# Swapping side chains on a minibinder for ClpS

The target is the ATP-dependent Clp protease adapter protein ClpS from Cyanobacteriota.

Target sequence: MSVETLEKRSVVRKPAPRYRVLLHNDDFNTMEYVVQVLIQTVAGMTQPQAVSIMMEAHTNGMALVITCAQEHAEFYCETLKNHGLSSTIEPDE

Starting binder sequence: MSAEEILKILERLAQSGDEEVRRFARFLIRLYRRNASEPGVEEELIEMFDIMKPKFEEALANQ

The predicted pose of the binder on its target:
């Protein structure tokens, strides 16, 4: 599967803990809405990337949205939930 | 594969007996048409079709 990995933007300091933001499968919202919310929530996310995440969540039950510092991960997760999507975070190891 | 060829496939898949295949095909067609005046829309369609291709190939193999 040739899926480009989301790269961290800017310089990432090595000791900072990272968290994975996950999107879970959603049978209630339209695909257009899910894609729109992802693009609006995550800076720099493209439409093909959002489609990939939405499709992965549909196929596998969940998909990685982004890996980032804890405060940003909490913000992303809360924002996705505020828009009606199902999201959680977990430590990246 | 060209955007034109992909659109023909998607229009056929939009009539598939598989509900999810129809949904995904129609979704890609709507996205393409909504963005039709923007630069790069054909490249995006190709990229998104490649992402969804396993789902479409599975449906074609079953019907």
């Amino acid at each position: 599967m040739s899926v480009e990995t989301l790269e961290k933007r800017s310089v990432v300091r090595k000791p900072a803990p990272r968290y994975r933001v996950l999107l879970h499968n959603d049978d209630f919202n339209t695909m257009e809405y899910v894609v729109q919310v992802l693009i609006q929530t995550v800076a720099g996310m493209t439409q093909p990337q959002a489609v990939s995440i939405m499709m992965e969540a549909h196929t596998n039950g969940m998909a990685l949205v982004i890996t980032c510092a804890q405060e940003h991960a909490e913000f992303y997760c809360e924002t996705l939930k505020n828009h009606g999507l199902s999201s959680t975070i977990e430590p990246d190891e | 594969m060209s955007a034109e060829e992909i659109l023909k496939i998607l229009e056929r898949l939009a009539q598939s007996g598989d509900e999810e295949v129809r949904r995904f095909a129609r979704f890609l067609i709507r996205l393409y048409r909504r963005n039709a005046s923007e630069p790069g829309v054909e490249e995006e369609l190709i990229e998104m079709f490649d992402i969804m291709k396993p789902k479409f190939e599975e449906a074609l193999a079953n019907q």

All structures and binding effects here are computed by a model rather than measured.

## 1. F24L and F27L

Are the binder swaps F24L and F27L neutral for binding? No, they are predicted to be very detrimental, so the starting design remains the incumbent, the best so far.

Both phenylalanines sit on binder helix 2 and touch target M31 and M54. F24 also reaches target M55 and H58, and F27 target E32 and V51. Leucine is smaller and lacks the aromatic face that suits methionine, but the mutant has no reliable modelled pose to show which loss matters.

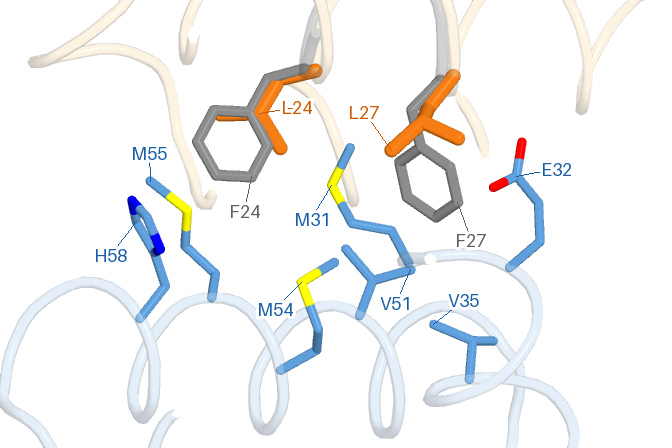
F24L and F27L overlaid on the incumbent's pose near target M31, M54 and M55, with old side chains gray, new ones orange and target residues blue. These views use one predicted model apiece and draw its polar contacts as dashes; the text follows the consensus of the predictions, so the two can differ.

## 2. F27M and E47A

Do F27M and E47A make this a weaker binder? Yes, a much weaker one in the prediction, and both are dropped.

Methionine replaces the ring against target M31 and V51 with a flexible chain, while alanine removes most of a helix 3 side chain that rests on target P48. The model cannot place this mutant confidently, and either loss could be responsible.

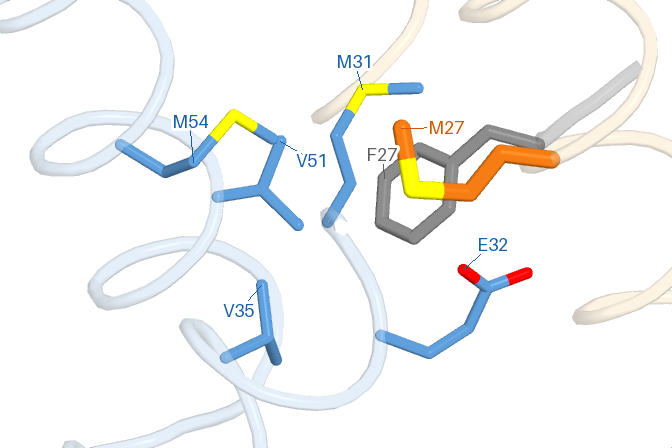
F27M overlaid on the incumbent's pose near target M31, V51 and M54.

## 3. M48L and I51H

Suppose we introduce M48L and I51H: what happens to binding? Predicted binding decreases, and the incumbent stays.

On helix 3, L48 keeps methionine's contacts with target P48 and V51 and adds target Q47. The more polar H51 holds target P48 but loses target S52. Binder M52 replaces K55 against target M55, and binder E20 loses its hydrogen bond to target H58. The losses apparently outweigh the gains.

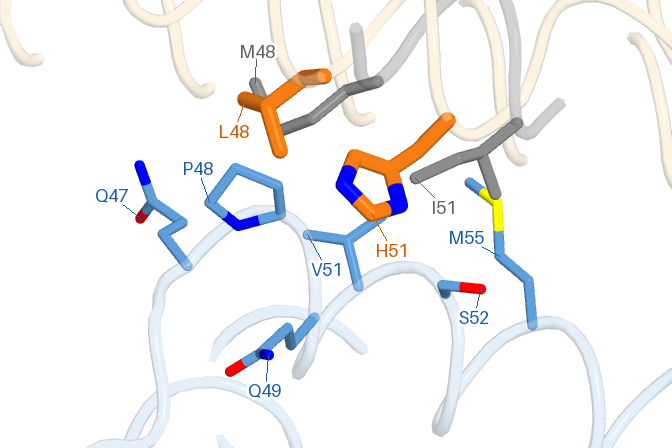
M48L and I51H beside target Q47, P48, V51 and S52.

## 4. E47Y and M48F

Will E47Y and M48F let the binder engage the target more strongly? No, far less strongly according to the model, so neither is kept.

Both original residues lean on target P48, and M48 also meets target V51. Two rigid rings may be too bulky here, though no dependable pose confirms it.

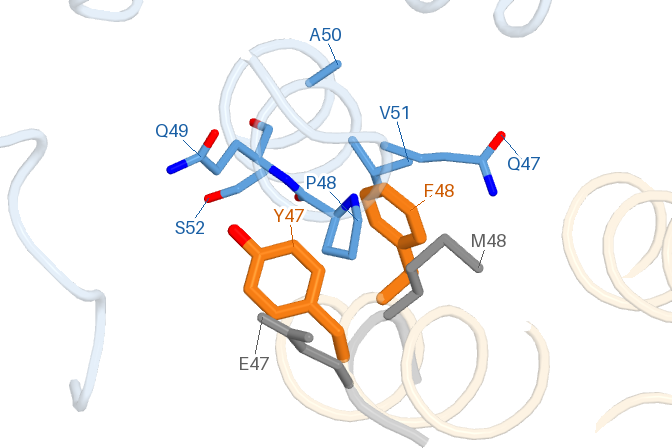
E47Y and M48F overlaid on the incumbent's pose around target P48 and V51.

## 5. E44W and M52E

What happens if we go with E44W and M52E? Predicted binding gets much weaker, and the pair is discarded.

On helix 3, E44 hydrogen-bonds to target Q47 and touches target P48, while M52 grazes target V51, M54 and M55. The mutant's placement is uncertain, but tryptophan could crowd the first site, and glutamate could bring an unpaired charge to the greasy second one.

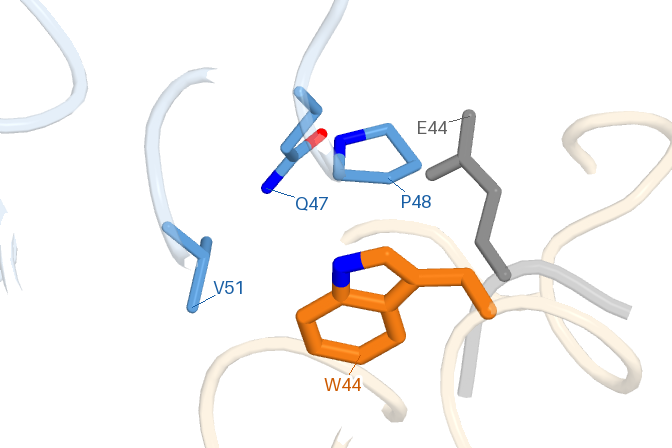
E44W beside target Q47, P48 and V51.

## 6. F27I and N35E

Is the combination of F27I and N35E neutral? No, it is computed to be detrimental, and the incumbent holds.

Isoleucine branches near the backbone and may cover target M31 and V51 less well than the ring. Binder N35, further along helix 2, only brushes target Q47. Without a trustworthy pose, the effect of its new charge is unclear.

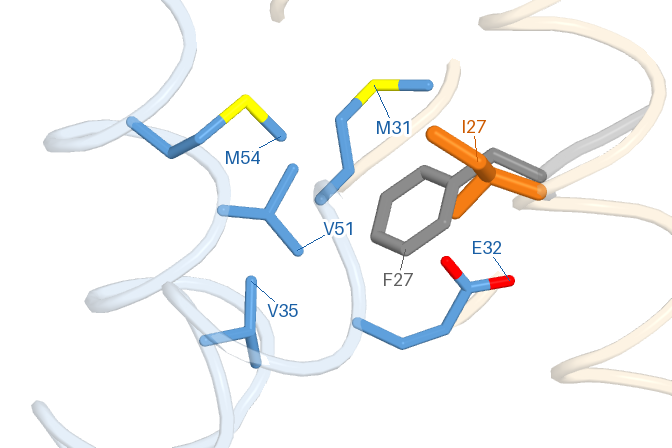
F27I overlaid on the incumbent's pose near target M31, E32 and V51.

## 7. R23F and R30K

Do R23F and R30K weaken the binder? Yes, predicted binding falls sharply, and both are rejected.

On helix 2, R23 lies against target M31 and R30 forms a salt bridge with target E32. Phenylalanine is stiffer than arginine, while lysine keeps the charge with less reach and fewer hydrogen-bonding options. Either might explain why no convincing complex emerges.

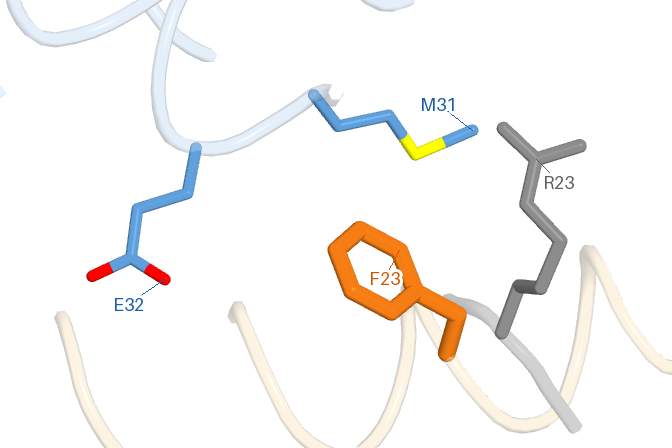
R23F beside target M31 and E32.

## 8. R30H and E44Y

If we introduce R30H and E44Y, how does binding respond? It is expected to decrease greatly, so the incumbent stays.

Histidine is short and mostly uncharged, a poor substitute in the salt bridge to target E32. Tyrosine puts a large ring where glutamate bonds to target Q47. Both are plausible costs, but the mutant's contacts are unresolved.

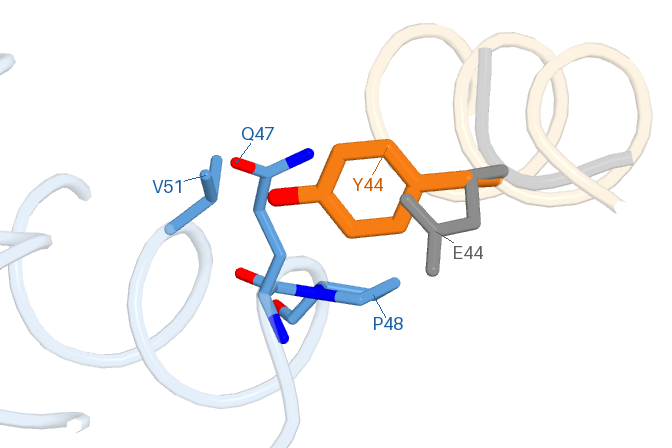
E44Y overlaid on the incumbent's pose near target Q47 and P48.

## 9. R30H and K55D

Will R30H with K55D strengthen the grip on the target? No, the modelled grip is far weaker, and neither swap survives.

The bridge to target E32 is again at risk. On helix 3, K55 rests against target M55, which the short, charged aspartate probably cannot do. The model finds no firm arrangement for this mutant.

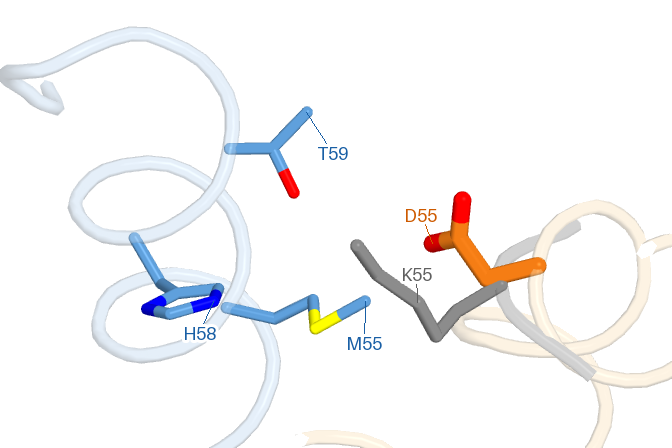
K55D overlaid on the incumbent's pose near target M55, H58 and T59.

## 10. E44D and M52H

What happens to binding with E44D and M52H? It improves greatly in the prediction, and this mutant becomes the incumbent.

Where M52 only skims the surface, H52 sits against target S52 and M55 and hydrogen-bonds to that serine. A polar ring seems well suited to a hydroxyl beside a methionine. The shorter D44 gives up the bond to target Q47 but still touches target P48.

Binder E20 moves its hydrogen bond from target H58 to T59 and gains target M55, while binder F24 trades target M31 and H58 for V51. Histidine's contacts are a tempting explanation, but neither swap is tested alone.

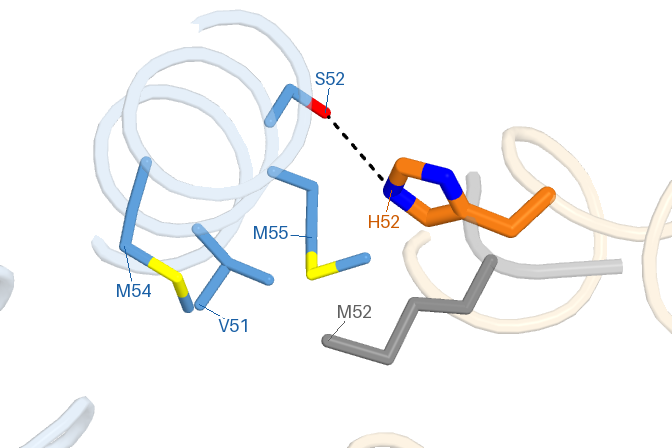
M52H beside target V51, S52, M54 and M55.

## 11. E20D and R34Y

Are E20D and R34Y neutral changes? No, the model finds them highly detrimental, and they are dropped.

On helix 2, E20 touches target M55 and H58 and bonds to target T59; aspartate, one carbon shorter, may fall short. R34 hardly meets target E32, but tyrosine removes a positive charge near that acid. No reliable pose tests either idea.

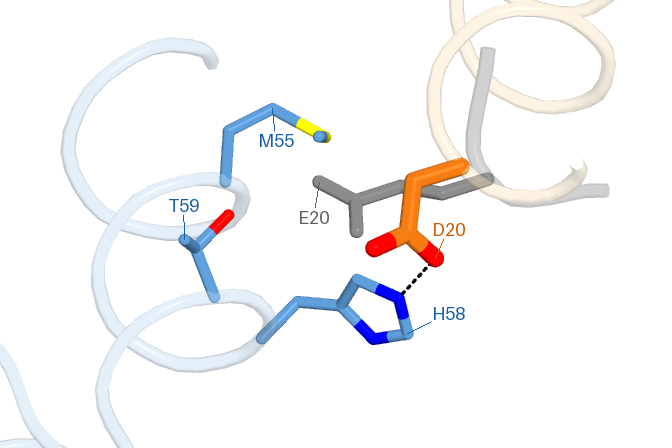
E20D beside target M55, H58 and T59.

## 12. F27H and R30K

Do F27H and R30K give a weaker binder? Yes, a far weaker one is predicted, leaving the incumbent in place.

Histidine brings polarity to the greasy patch of target M31, V51 and M54, and lysine may bridge less well to target E32. These remain inferences, since the mutant cannot be positioned with confidence.

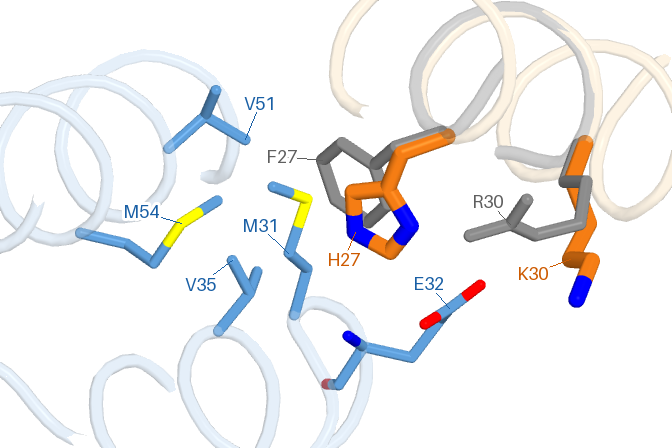
F27H and R30K overlaid on the incumbent's pose near target M31, E32 and V51.

## 13. L28Y and E47I

Will L28Y and E47I help the binder hold on more tightly? No, its computed hold is much looser, and both are set aside.

L28, on helix 2, just reaches target V51, and there may be no room for tyrosine. Isoleucine replaces the glutamate against target P48 with a branched, nonpolar group. The pose is uncertain, and the old contacts do little to explain so large a loss.

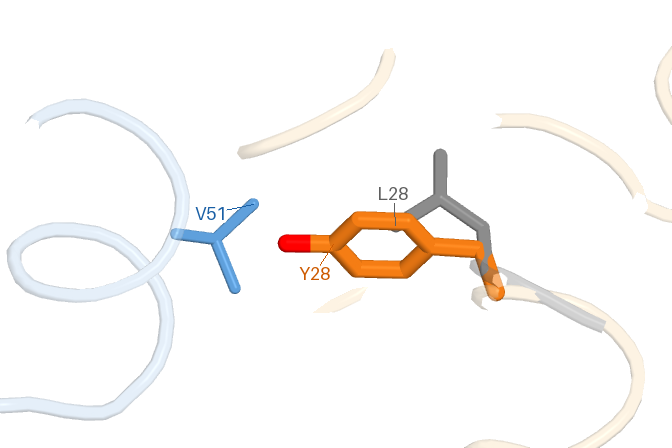
L28Y overlaid on the incumbent's pose near target V51.

## 14. F27L and I51N

Suppose we introduce F27L and I51N: what becomes of binding? Predicted binding increases, and both swaps join E44D and M52H in the incumbent.

L27 keeps target M31 and E32 but lets go of target V51 and M54. Binder position 51 is by now peripheral, with either side chain. Elsewhere, binder R34 gains a salt bridge to target E32, M48 reaches target Q47, and K55 meets target M55, although E20 loses its bond to target T59.

The gain may come from this resettling. F27L also appears in the first mutant, which casts suspicion on F24L there, though the backgrounds differ.

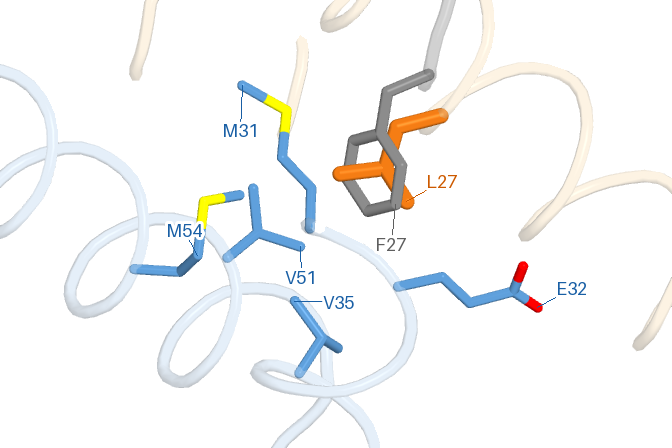
F27L beside target M31, E32, V51 and M54.

## 15. R23M and L31F

What happens if we choose R23M and L31F? Modelled binding gets much weaker, so neither carries forward.

These helix 2 positions keep their partners, target M31 and Q47 respectively. However, target Q47 loses its hydrogen bond with binder N35 and its contact with binder M48. Binder F24 shifts from target V51 to M31, and E20 regains target T59. The larger ring may disturb its neighbors around that glutamine, but R23M could also contribute.

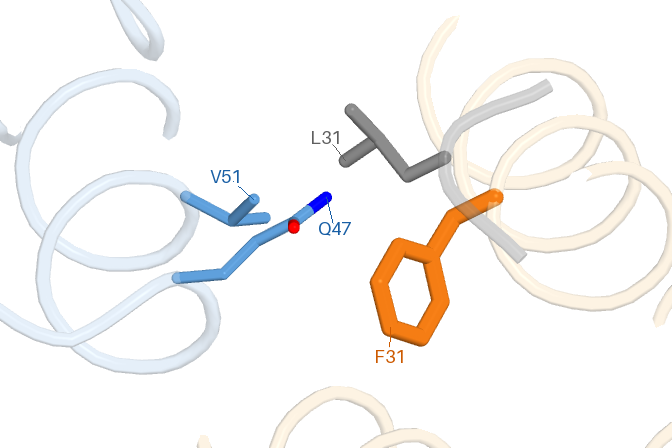
L31F beside target Q47 and V51.

## 16. L31F and K55M

Is L31F neutral when paired with K55M? No, the pair is predicted to be very harmful and is discarded.

Phenylalanine may again crowd target Q47, where leucine fits. Methionine could in principle replace lysine against target M55, but it removes a charge, and there is no credible pose to inspect.

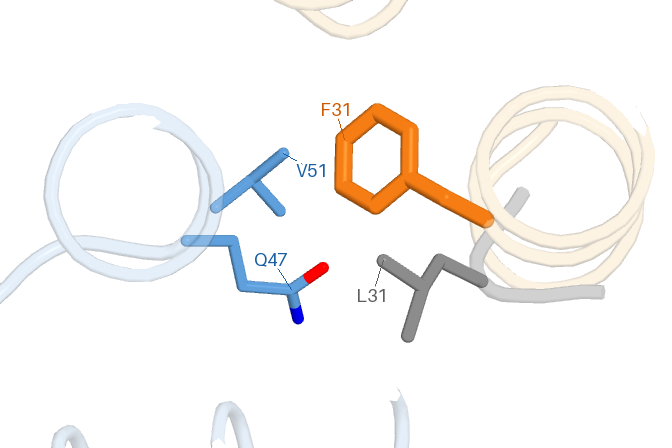
L31F near target Q47 and V51.

## 17. R30P and M48A

Do R30P and M48A weaken binding? Yes, severely in the model, and the incumbent stands.

Proline cannot form the salt bridge to target E32 and tends to break helices. Alanine is probably too small to span target Q47, P48 and V51 as methionine does. Either could account for the lack of a well-defined complex.

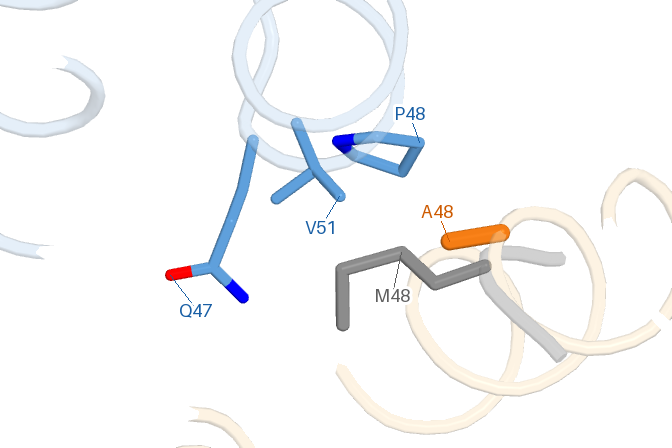
M48A overlaid on the incumbent's pose near target Q47, P48 and V51.

## 18. R30K and L31F

Will R30K and L31F let the binder engage more strongly? No, it is expected to engage far less strongly, so both are rejected.

The swaps alter the arginine paired with target E32 and the leucine against target Q47, leaving the pose in doubt. Each has fared poorly in other combinations, but neither is isolated.

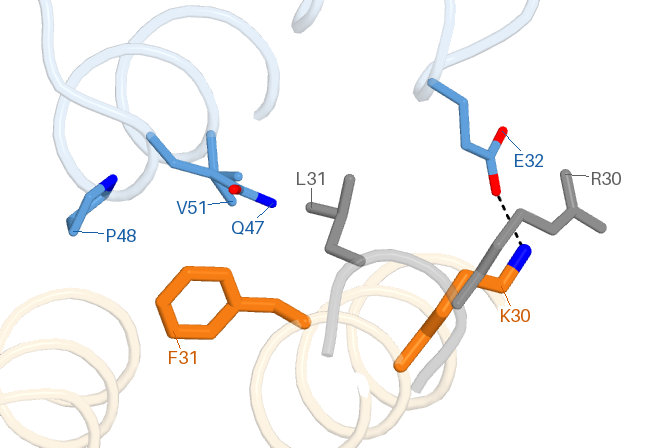
R30K and L31F beside target E32, Q47, P48 and V51.

## 19. F24W and M48D

If we introduce F24W and M48D, what happens to binding? It is predicted to decrease steeply, and the incumbent is unchanged.

Tryptophan may overfill the space F24 occupies against target V51 and M55. Aspartate puts a charge where methionine covers nonpolar target P48 and V51. The model offers no secure placement to separate these effects.

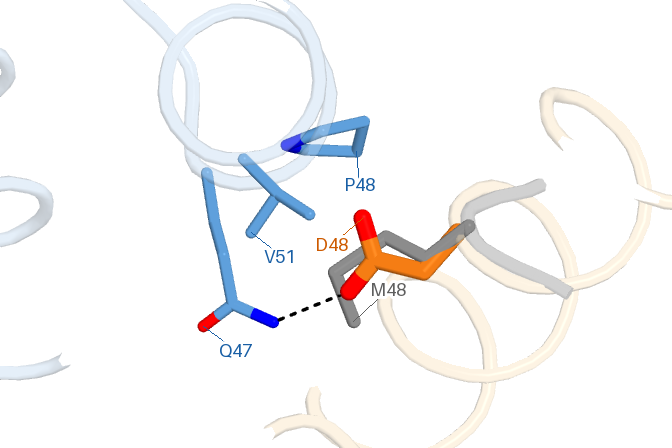
M48D beside target Q47, P48 and V51.

## What ClpS wants from a binder

The best design carries F27L, E44D, I51N and M52H. It is predicted to bind far better than the start, with a confidently modelled interface.

Final binder sequence: MSAEEILKILERLAQSGDEEVRRFARLLIRLYRRNASEPGVEEDLIEMFDNHKPKFEEALANQ

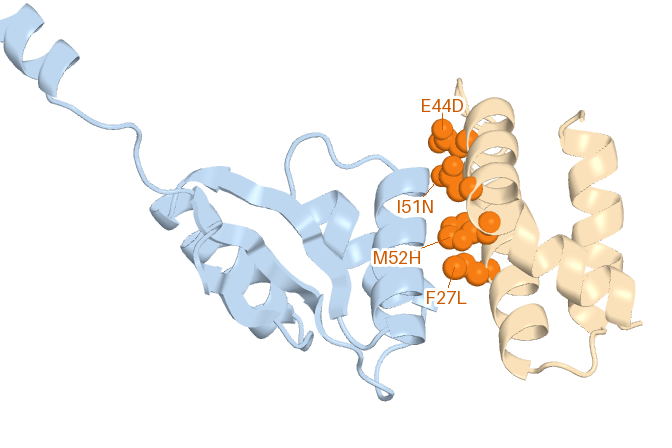
The whole final complex, with the target pale blue, the binder pale orange and side chains that differ from the start as orange spheres.

The predictions favor two binder helices laying moderately sized nonpolar side chains on the target's helical surface: F24 on target V51 and M55, L27 on target M31, L31 on target Q47, and M48 across target Q47, P48 and V51.

Around these they favor matched polar partners: arginines at 30 and 34 for target E32, histidine at 52 for target S52 and M55, asparagine at 35 for target Q47, and glutamate at 20 for target H58. Charged residues also supply packing, with R23 on target M31, D44 and E47 on target P48, and K55 on target M55.

Because every mutant carries two swaps, warnings about single positions are tentative. Still, the predictions argue against replacing binder F24 or R30, putting aromatic rings at 31, 44 or 48, trimming 48 to alanine, or placing acids at 48, 52 or 55, next to the target's nonpolar side chains.